The target is a PPOX class F420-dependent oxidoreductase from Actinomycetota, and the binder is a nanobody.

Target sequence: MAISDDARTLLEQPLFASLATIGPDGHPQVTVVWLHVEGDHVVFNTAEGRAKHRNMAADPRVTILLLDPANGYRYAELRGTVAMTTEGGDAGIDALAQKYLGTDYPFQRDGEVRVQCLMSIDSEHWMG
Starting nanobody: QVQLVESGGGSVQAGGSLRLSCAASGKIYGIIISGWFRQAPGKEREGVAALLIIDGETYYADSVKGRFTVSLDNAKNTVYLQMNSLKPEDTALYYCAAFVSVLDSSGRAKVELYWGQGTQVTVSA

Modelled complex:
């Protein structure tokens, strides 16, 4: 589904977004990620070996919470599924770093494999 | 509005330790990346250590790996650089820098880069 204008306004900002993934035994894991928007996809990046990477490989359903930085009682819940690829993983984290820092990603690690995550949105729910 | 203030520099003999502090003041939404840079006389400024706050990613220059540790005290908005096993080659003016998220007048988040004034570290043979 298309991302609403209100959600795009939050997603344009360099927010600390909460990403929930389905962990082992169905227990949710929540971490903070950098986000941006490409078309109707929410895009983030991780690395092979992270718990969220393993969780999304086993079950691609995810939830993102976007808190308004000026008002913690205003937020959006985005639910959807993630497609992951290592193609363009380094370019992807650099693009996020350009949004958040104004520079390419400054932490370069030999042997680390970056994973591009494209989230398709199934539902959007607002509080506030 | 945001200021970074370094402290903890000084003179120490080789093999000694120092702990640098970088306190952030002002109204901030959060610190994204904090780092330490140094500049010796006649040399270009170089990155020493950095910490990405979100997931604890760290960077260390090869010359300081295993000897220096960067850390954050979120309650005090203060970043530390613990420097152990100091060498004369570590003598430099040390700067902290941080990418800081602030809210503009419309309540929207934006990121700005701030630099401290620098604190001198001198390591004698």
């Amino acid at each position: 589904m298309a991302i609403s204008d209100d959600a795009r306004t939050l997603l344009e900002q360099p927010l600390f977004a909460s990403l929930a993934t389905i962990g082992p035994d169905g227990h949710p894991q929540v971490t903070v990620v950098w986000l941006h928007v490409e078309g109707d996809h929410v895009v983030f990046n991780t690395a092979e070996g992270r718990a969220k990477h393993r969780n999304m490989a086993a079950d691609p359903r995810v939830t993102i919470l976007l808190l308004d930085p000026a008002n913690g009682y205003r937020y959006a819940e985005l639910r959807g599924t993630v497609a992951m690829t290592t193609e363009g993983g380094d370019a992807g984290i650099d693009a996020l770093a350009q949004k958040y820092l104004g520079t390419d990603y400054p932490f370069q690690r030999d042997g680390e494999v970056r994973v591009q995550c494209l989230m398709s949105i199934d539902s959007e729910h607002w509080m506030g | 509005q945001v200021q970074l203030v370094e402290s903890g520099g000084g003179s120490v003999q080789a093999g000694g330790s120092l702990r640098l502090s970088c306190a952030a003041s002002g109204k901030i939404y959060g610190i994204i990346i904090s780092g330490w840079f140094r500049q010796a006389p006649g040399k270009e400024r170089e990155g020493v250590a950095a910490l990405l706050i979100i997931d604890g990613e760290t960077y260390y220059a090869d010359s300081v790996k295993g000897r220096f540790t960067v850390s954050l005290d979120n309650a005090k908005n203060t970043v530390y650089l613990q420097m152990n096993s100091l060498k004369p080659e570590d003598t430099a003016l040390y700067y902290c820098a941080a990418f800081v998220s602030v809210l503009d007048s419309s309540g929207r988040a934006k990121v700005e880069l701030y630099w401290g004034q620098g604190t001198q570290v001198t390591v004698s043979a």

Each effect on binding described here is a computational call, read from how a structure prediction model scored the interface, and the structures too are computed, not measured. Residues are numbered sequentially along each chain.

## Candidate 1: I33M with F99K

We begin with two edits made together. In the starting design, the binder's I33, in CDR1, rests against the target's L101 and F107. Its F99, in CDR3, also touches L101. Sort I33M plus F99K into one of three bins: stronger binder, weaker binder, or no change.

Prediction: Stronger binder. Both edits are carried forward.

M33 keeps both of I33's neighbours. K99 still touches L101 and adds a hydrogen bond to its backbone. That new polar contact may help, but the edits came as a pair, so neither can claim the credit.

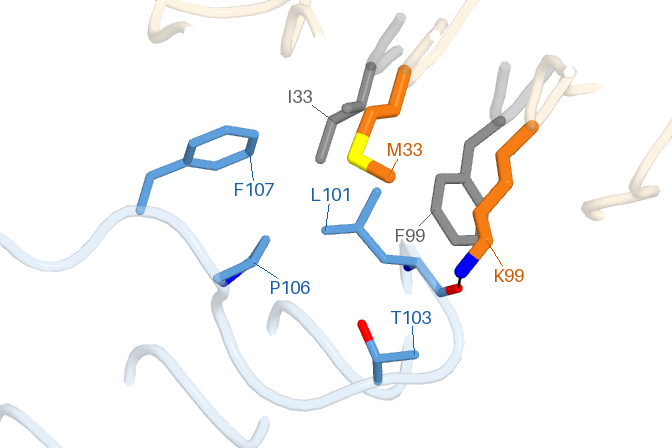
I33M and F99K, with the old side chains gray, the new ones orange, and the target's L101, T103, P106 and F107 blue. Here and below, any dashes link polar atoms that lie close in one sampled model; a bond that most other predictions lack is treated as absent in the text.

## Candidate 2: E57R

Now to CDR2, where the binder's E57 lies against the target's F107. The edit reverses its charge. Categorise E57R: affinity-enhancing, affinity-reducing, or affinity-neutral.

Prediction: Affinity-neutral. The running best stays as it is.

R57 keeps F107, forms a salt bridge with the target's E112 and hydrogen-bonds to Y105. It also sits near two target residues of its own charge, R50 and R114. Perhaps the attraction and the repulsion roughly cancel.

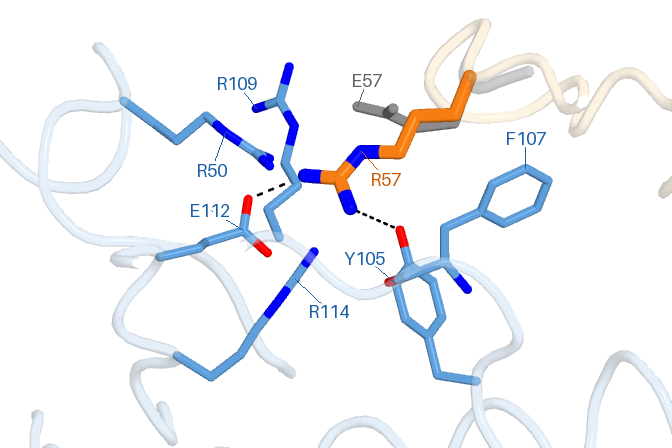
E57R, near the target's R50, Y105, F107, R109, E112 and R114.

## Candidate 3: M33V

Back in CDR1, the binder's M33 touches the target's L101 and F107. Would you expect M33V to destabilise the binder–target complex?

Prediction: No, complex stability likely stays the same. M33 remains in the running best.

V33 meets the same two residues. Both side chains are hydrophobic, which is probably what matters most here.

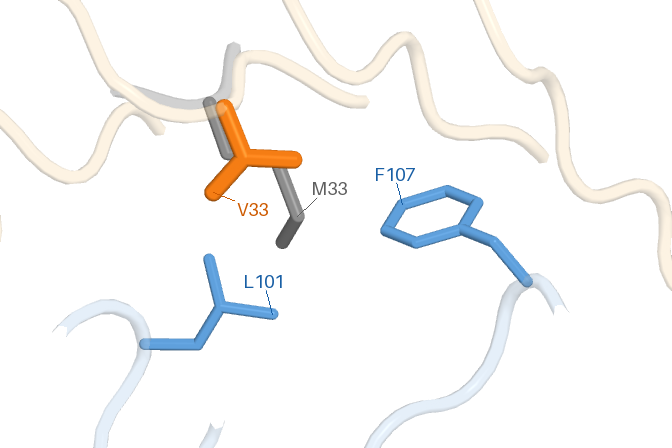
M33V, beside the target's L101 and F107.

## Candidate 4: D55E

In the running best, the binder's D55, in CDR2, makes only marginal contact with the target's Y105. The edit keeps the negative charge and lengthens the side chain. In the computational model, does D55E tighten or loosen the complex with the target?

Prediction: It tightens the complex. E55 is carried forward.

E55 forms salt bridges with two target arginines, R50 and R114. The likely reason is reach: the same charge on a longer side chain can now meet its partners.

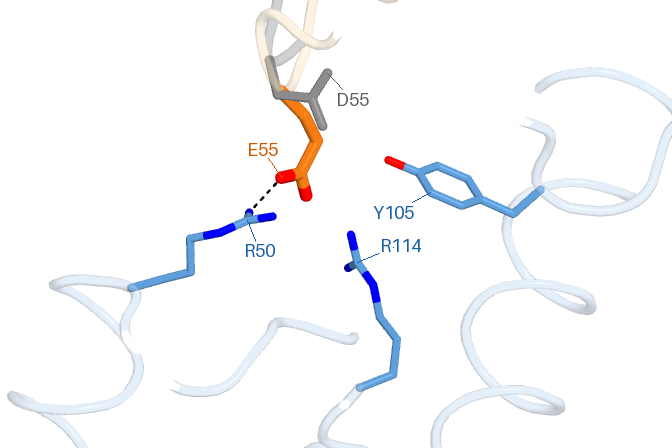
D55E, with the target's R50, Y105 and R114.

## Candidate 5: E57R, now beside E55

The edit from candidate 2 returns on a changed background. Here the binder's E57 bridges the target's R50 and R109, touches F107, and sits near the like-charged E112. What's the verdict on E57R this time?

Prediction: Favourable: binding improves. R57 is carried forward.

R57 pairs with E112, hydrogen-bonds to the backbone of F107, and touches F107 and R109. It also lies near three like-charged residues, R50, R109 and R114. E55 gains a hydrogen bond to Y105. One inference is that E55 now supplies the negative charge those arginines favour, making a positive neighbour easier to accommodate.

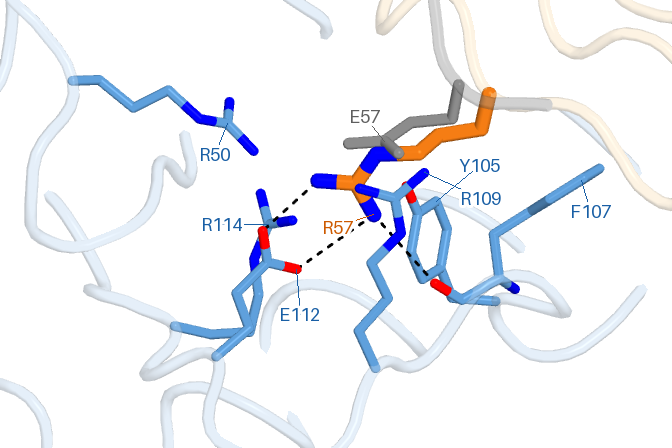
E57R on the E55 background, with the target's R50, Y105, F107, R109, E112 and R114.

## Candidate 6: I54M

The binder's I54, in CDR2, sits against the target's V32, V33 and W34. Following I54M, how does the binder compare with the running best in its binding to the target?

Prediction: It binds comparably. I54 stays.

M54 keeps V33 and W34 but loses V32. Swapping one sizeable hydrophobic side chain for another probably preserves most of what this spot offers.

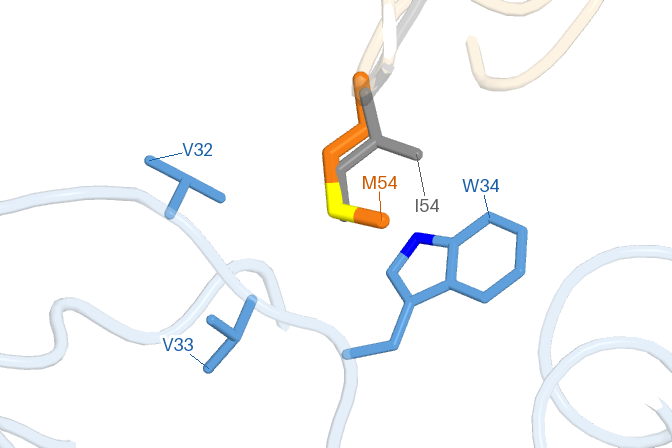
I54M, against the target's V32, V33 and W34.

## Candidate 7: I32S

The binder's I32, in CDR1, rests on the target's F16. Sort I32S into one of three bins: stronger binder, weaker binder, or no change.

Prediction: Weaker binder, by a large margin. I32 stays.

S32 hydrogen-bonds to the backbone of Y100, and the binder's Y29 gains a hydrogen bond to the backbone of F16. Even so, the hydrophobic contact between residue 32 and F16 is gone. A small polar side chain seems a poor substitute for a greasy one here.

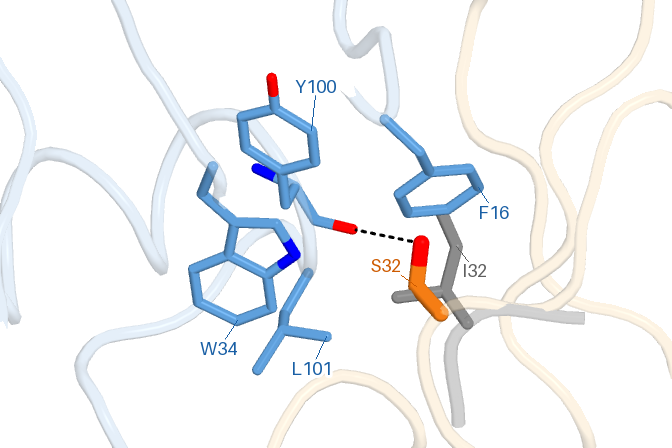
I32S, with the target's F16, W34, Y100 and L101.

## Candidate 8: Y29P with K110D

The binder's Y29, in CDR1, touches the target's L15, F16 and P69. Its K110, in CDR3, only grazes P14. Categorise the pair Y29P and K110D: affinity-enhancing, affinity-reducing, or affinity-neutral.

Prediction: Affinity-reducing, strongly so. Neither edit is kept.

P29 has no steady contact with the target, while D110 still only grazes P14. The binder's E55 also loses its salt bridge with R114, though A50 gains contact with F107. Losing the tyrosine's aromatic surface may contribute, but the pair leaves each edit's share unknown.

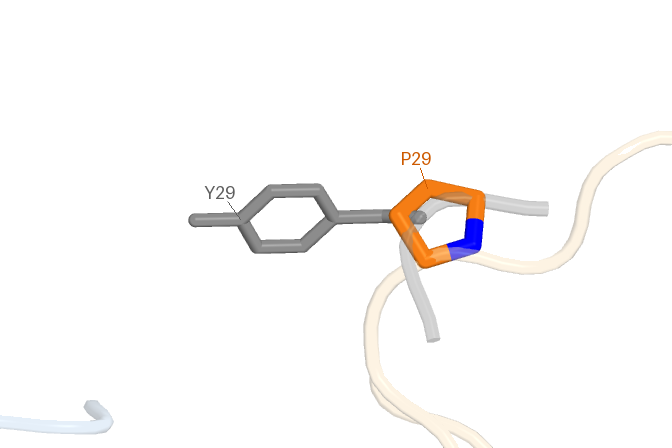
Y29P, with the old binder laid onto the new pose; no target residue is close enough to be drawn.

## Candidate 9: S101R

The binder's S101, in CDR3, touches the target's F16. Would you expect S101R to destabilise the binder–target complex?

Prediction: No, the complex is likely stabilised. R101 is carried forward.

R101 keeps F16, adds P14 and hydrogen-bonds to P14's backbone. Meanwhile, the binder's Y29 loses its contacts with L15, F16 and P69. The longer side chain's extra contacts probably outweigh that loss.

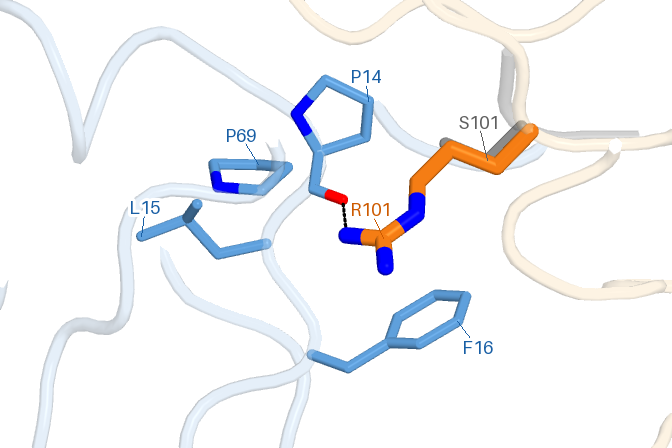
S101R, near the target's P14, L15, F16 and P69.

## Candidate 10: I32T with R101P

Two edits again. The binder's I32 touches the target's F16; its R101 touches P14 and F16 and hydrogen-bonds to P14's backbone. In the computational model, does the pair I32T and R101P tighten or loosen the complex with the target?

Prediction: It loosens the complex, and by a lot. Both edits are dropped.

T32 touches W34, Y100 and L101 instead of F16. P101 keeps only F16, and the binder's R57 loses its hydrogen bond to F107 and its contact with R109. Proline cannot replace arginine's side-chain hydrogen bond, a plausible part of the cost, but the two edits cannot be separated.

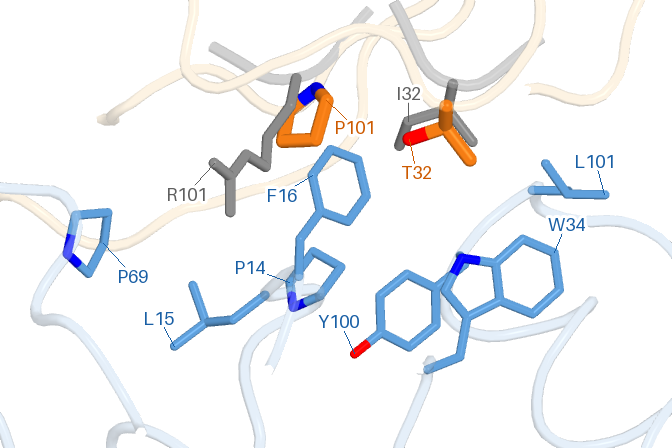
I32T and R101P, with the target's P14, L15, F16, W34, P69, Y100 and L101.

## Candidate 11: E55D

The binder's E55 bridges the target's R50 and R114 and hydrogen-bonds to Y105. This edit restores the shorter acid. What's the verdict on E55D?

Prediction: Unfavourable, with weaker binding. E55 stays.

D55 keeps the hydrogen bond to Y105 but loses both salt bridges. As in candidate 4, the charge alone seems insufficient without the length to deliver it.

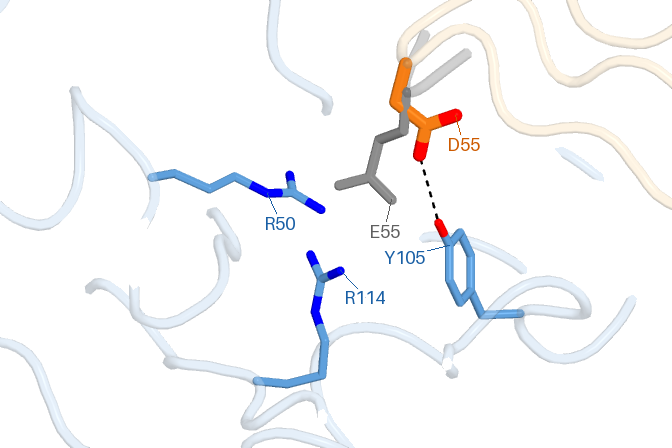
E55D, with the target's R50, Y105 and R114.

## Candidate 12: L52M

The binder's L52, in CDR2, touches the target's W34, L101, Y105 and F107. Following L52M, how does the binder compare with the running best in its binding to the target?

Prediction: It binds far worse than the running best. L52 stays.

M52 keeps W34, Y105 and F107 but loses L101. Elsewhere, the binder's R101 loses its hydrogen bond to P14's backbone. Both side chains are hydrophobic, and these contact changes don't fully explain so large a drop.

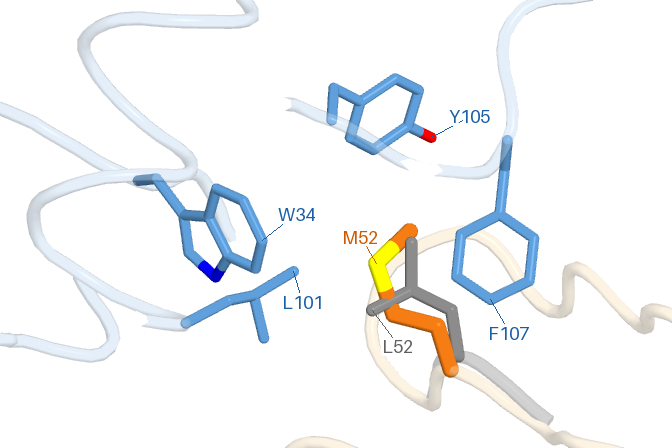
L52M, beside the target's W34, L101, Y105 and F107.

## Candidate 13: R101Q

The binder's R101 touches the target's P14 and F16 and hydrogen-bonds to P14's backbone. Sort R101Q into one of three bins: stronger binder, weaker binder, or no change.

Prediction: Weaker binder, by a wide margin. R101 stays.

Q101 keeps the hydrogen bond and F16 but loses its other contact with P14. The binder's A109 loses P14 too, and R57 loses R109, while Y29 gains P69 and R57 gains a hydrogen bond to Y105. Glutamine's shorter side chain may be part of the reason, though the contacts alone don't account for the size of the fall.

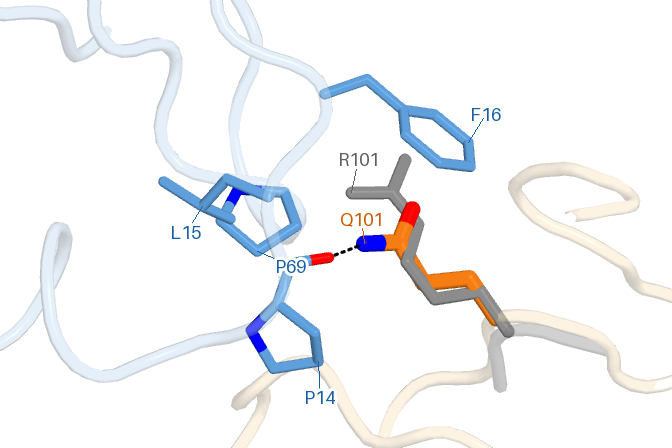
R101Q, near the target's P14, L15, F16 and P69.

## Candidate 14: I32W

The binder's I32 still rests on the target's F16. The edit puts a large aromatic side chain there. Categorise I32W: affinity-enhancing, affinity-reducing, or affinity-neutral.

Prediction: Affinity-reducing, strongly so. I32 stays.

The model gives no dependable placement for this variant, so its contacts cannot be read. Tryptophan's bulk may simply be too much for this position.

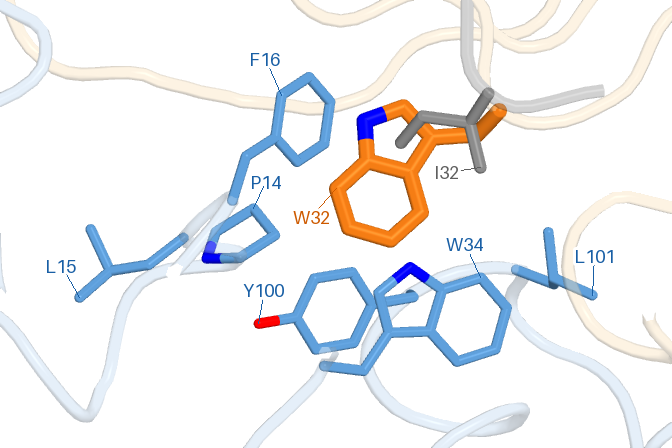
I32W, laid onto the earlier design's pose, with the target's P14, L15, F16, W34, Y100 and L101.

## Candidate 15: I54A with R101V

The binder's I54 touches the target's V32, V33 and W34; its R101 touches P14 and F16 and hydrogen-bonds to P14's backbone. Would you expect I54A plus R101V to destabilise the binder–target complex?

Prediction: Yes, the complex is likely destabilised, and severely. Neither edit is kept.

Again, no trustworthy pose emerges, so there are no new contacts to compare. Alanine offers less hydrophobic surface and valine cannot make arginine's side-chain hydrogen bond. Either could matter, and the pair doesn't say which.

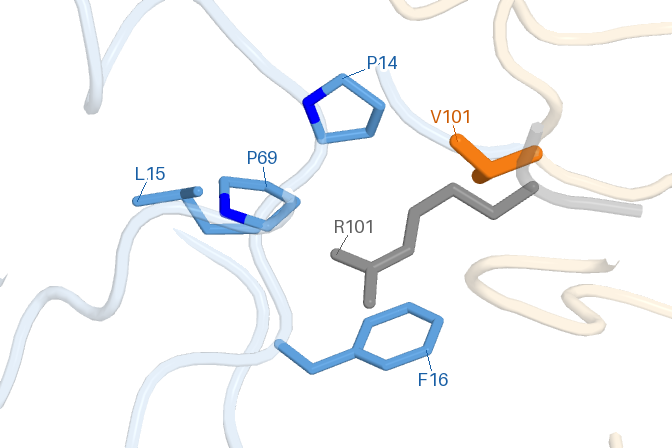
R101V, laid onto the earlier design's pose, with the target's P14, L15, F16 and P69.

## Candidate 16: I32L with S34A

The binder's I32 touches the target's F16, while S34, also in CDR1, has no steady contact with the target. In the computational model, does the pair I32L and S34A tighten or loosen the complex with the target?

Prediction: It tightens the complex. Both edits are carried forward.

L32 keeps F16 and adds Y100 and L101; A34 still has no steady contact. Nearby, the binder's L52 trades W34 for P106, I54 loses V32, R101 gains P69, and E55 comes near the like-charged E112. Leucine's broader hydrophobic contact is a reasonable explanation, but S34A may also contribute.

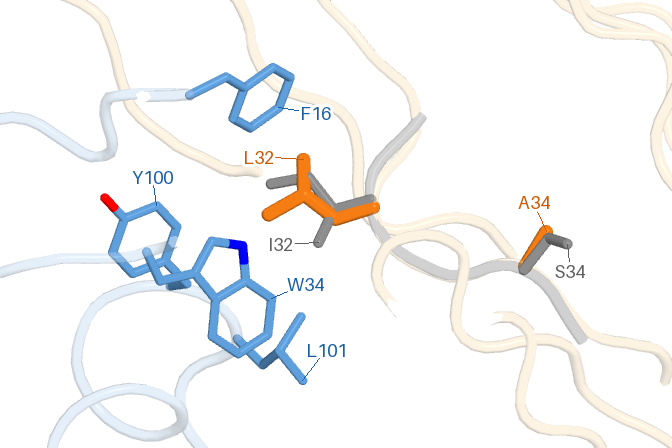
I32L and S34A, with the target's F16, W34, Y100 and L101.

## Candidate 17: L103N

The binder's L103, in CDR3, rests on the target's P69 and A70. What's the verdict on L103N?

Prediction: Unfavourable, with weaker binding. L103 stays.

N103 hydrogen-bonds to P69's backbone but loses the hydrophobic contacts. The binder's R101 also loses P14, P69 and its hydrogen bond. A polar side chain probably suits this greasy patch less well.

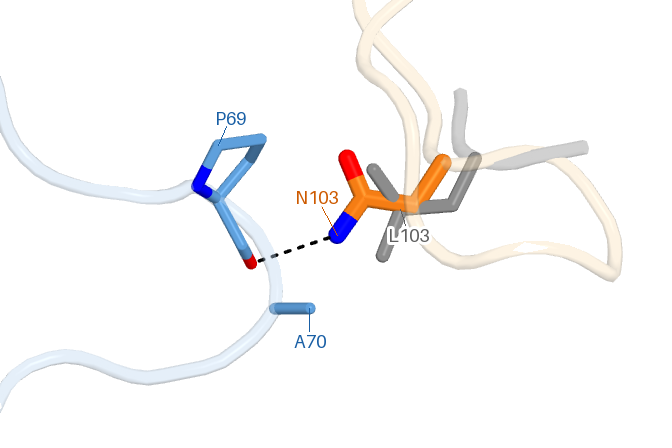
L103N, beside the target's P69 and A70.

## The final design

The overall best is the design reached at candidate 16, predicted to bind far better than the starting nanobody. It carries I32L, I33M, S34A, D55E, E57R, F99K and S101R.

Final nanobody: QVQLVESGGGSVQAGGSLRLSCAASGKIYGILMAGWFRQAPGKEREGVAALLIIEGRTYYADSVKGRFTVSLDNAKNTVYLQMNSLKPEDTALYYCAAKVRVLDSSGRAKVELYWGQGTQVTVSA

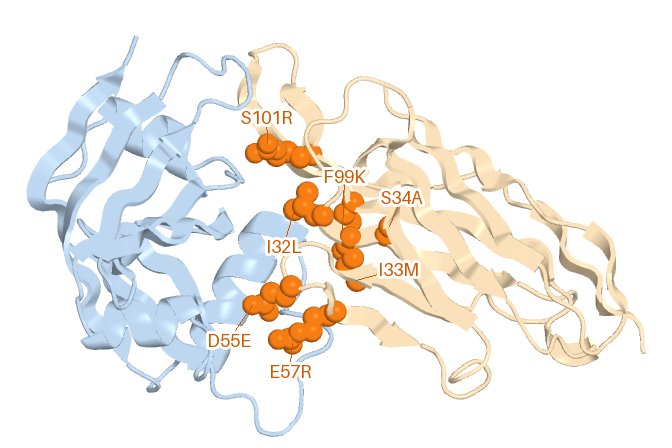
The whole final complex, target pale blue and binder pale orange, with the side chains that differ from the start as orange spheres.

## What this target wants from a binder

The predictions favor a hydrophobic centre with well-placed charges around it. At binder position 32, they favor a mid-sized aliphatic side chain against the target's F16: serine and tryptophan both fare much worse, as does threonine when paired with R101P. Leucine looks best, though it arrived with S34A. Position 33 accepts methionine or valine equally. Position 52 favors leucine over methionine, for reasons the contacts leave partly open. Position 54 tolerates isoleucine or methionine; alanine was tried only alongside R101V, in a pair that fared badly. Position 103 favors leucine over asparagine.

For charge, position 55 calls for glutamate, long enough to reach the target's R50 and R114; aspartate falls short in both comparisons. Arginine at 57 can pair with E112, but its predicted benefit appears only with E55 in place. At 101, arginine beats both serine and glutamine near P14 and F16.

Some questions stay open. K99 came with I33M, and Y29P was tested only with K110D, so their separate effects are unknown. The safest reading is to avoid polar replacements at 32 and 103, a shortened acid at 55, and the loss of arginine at 101.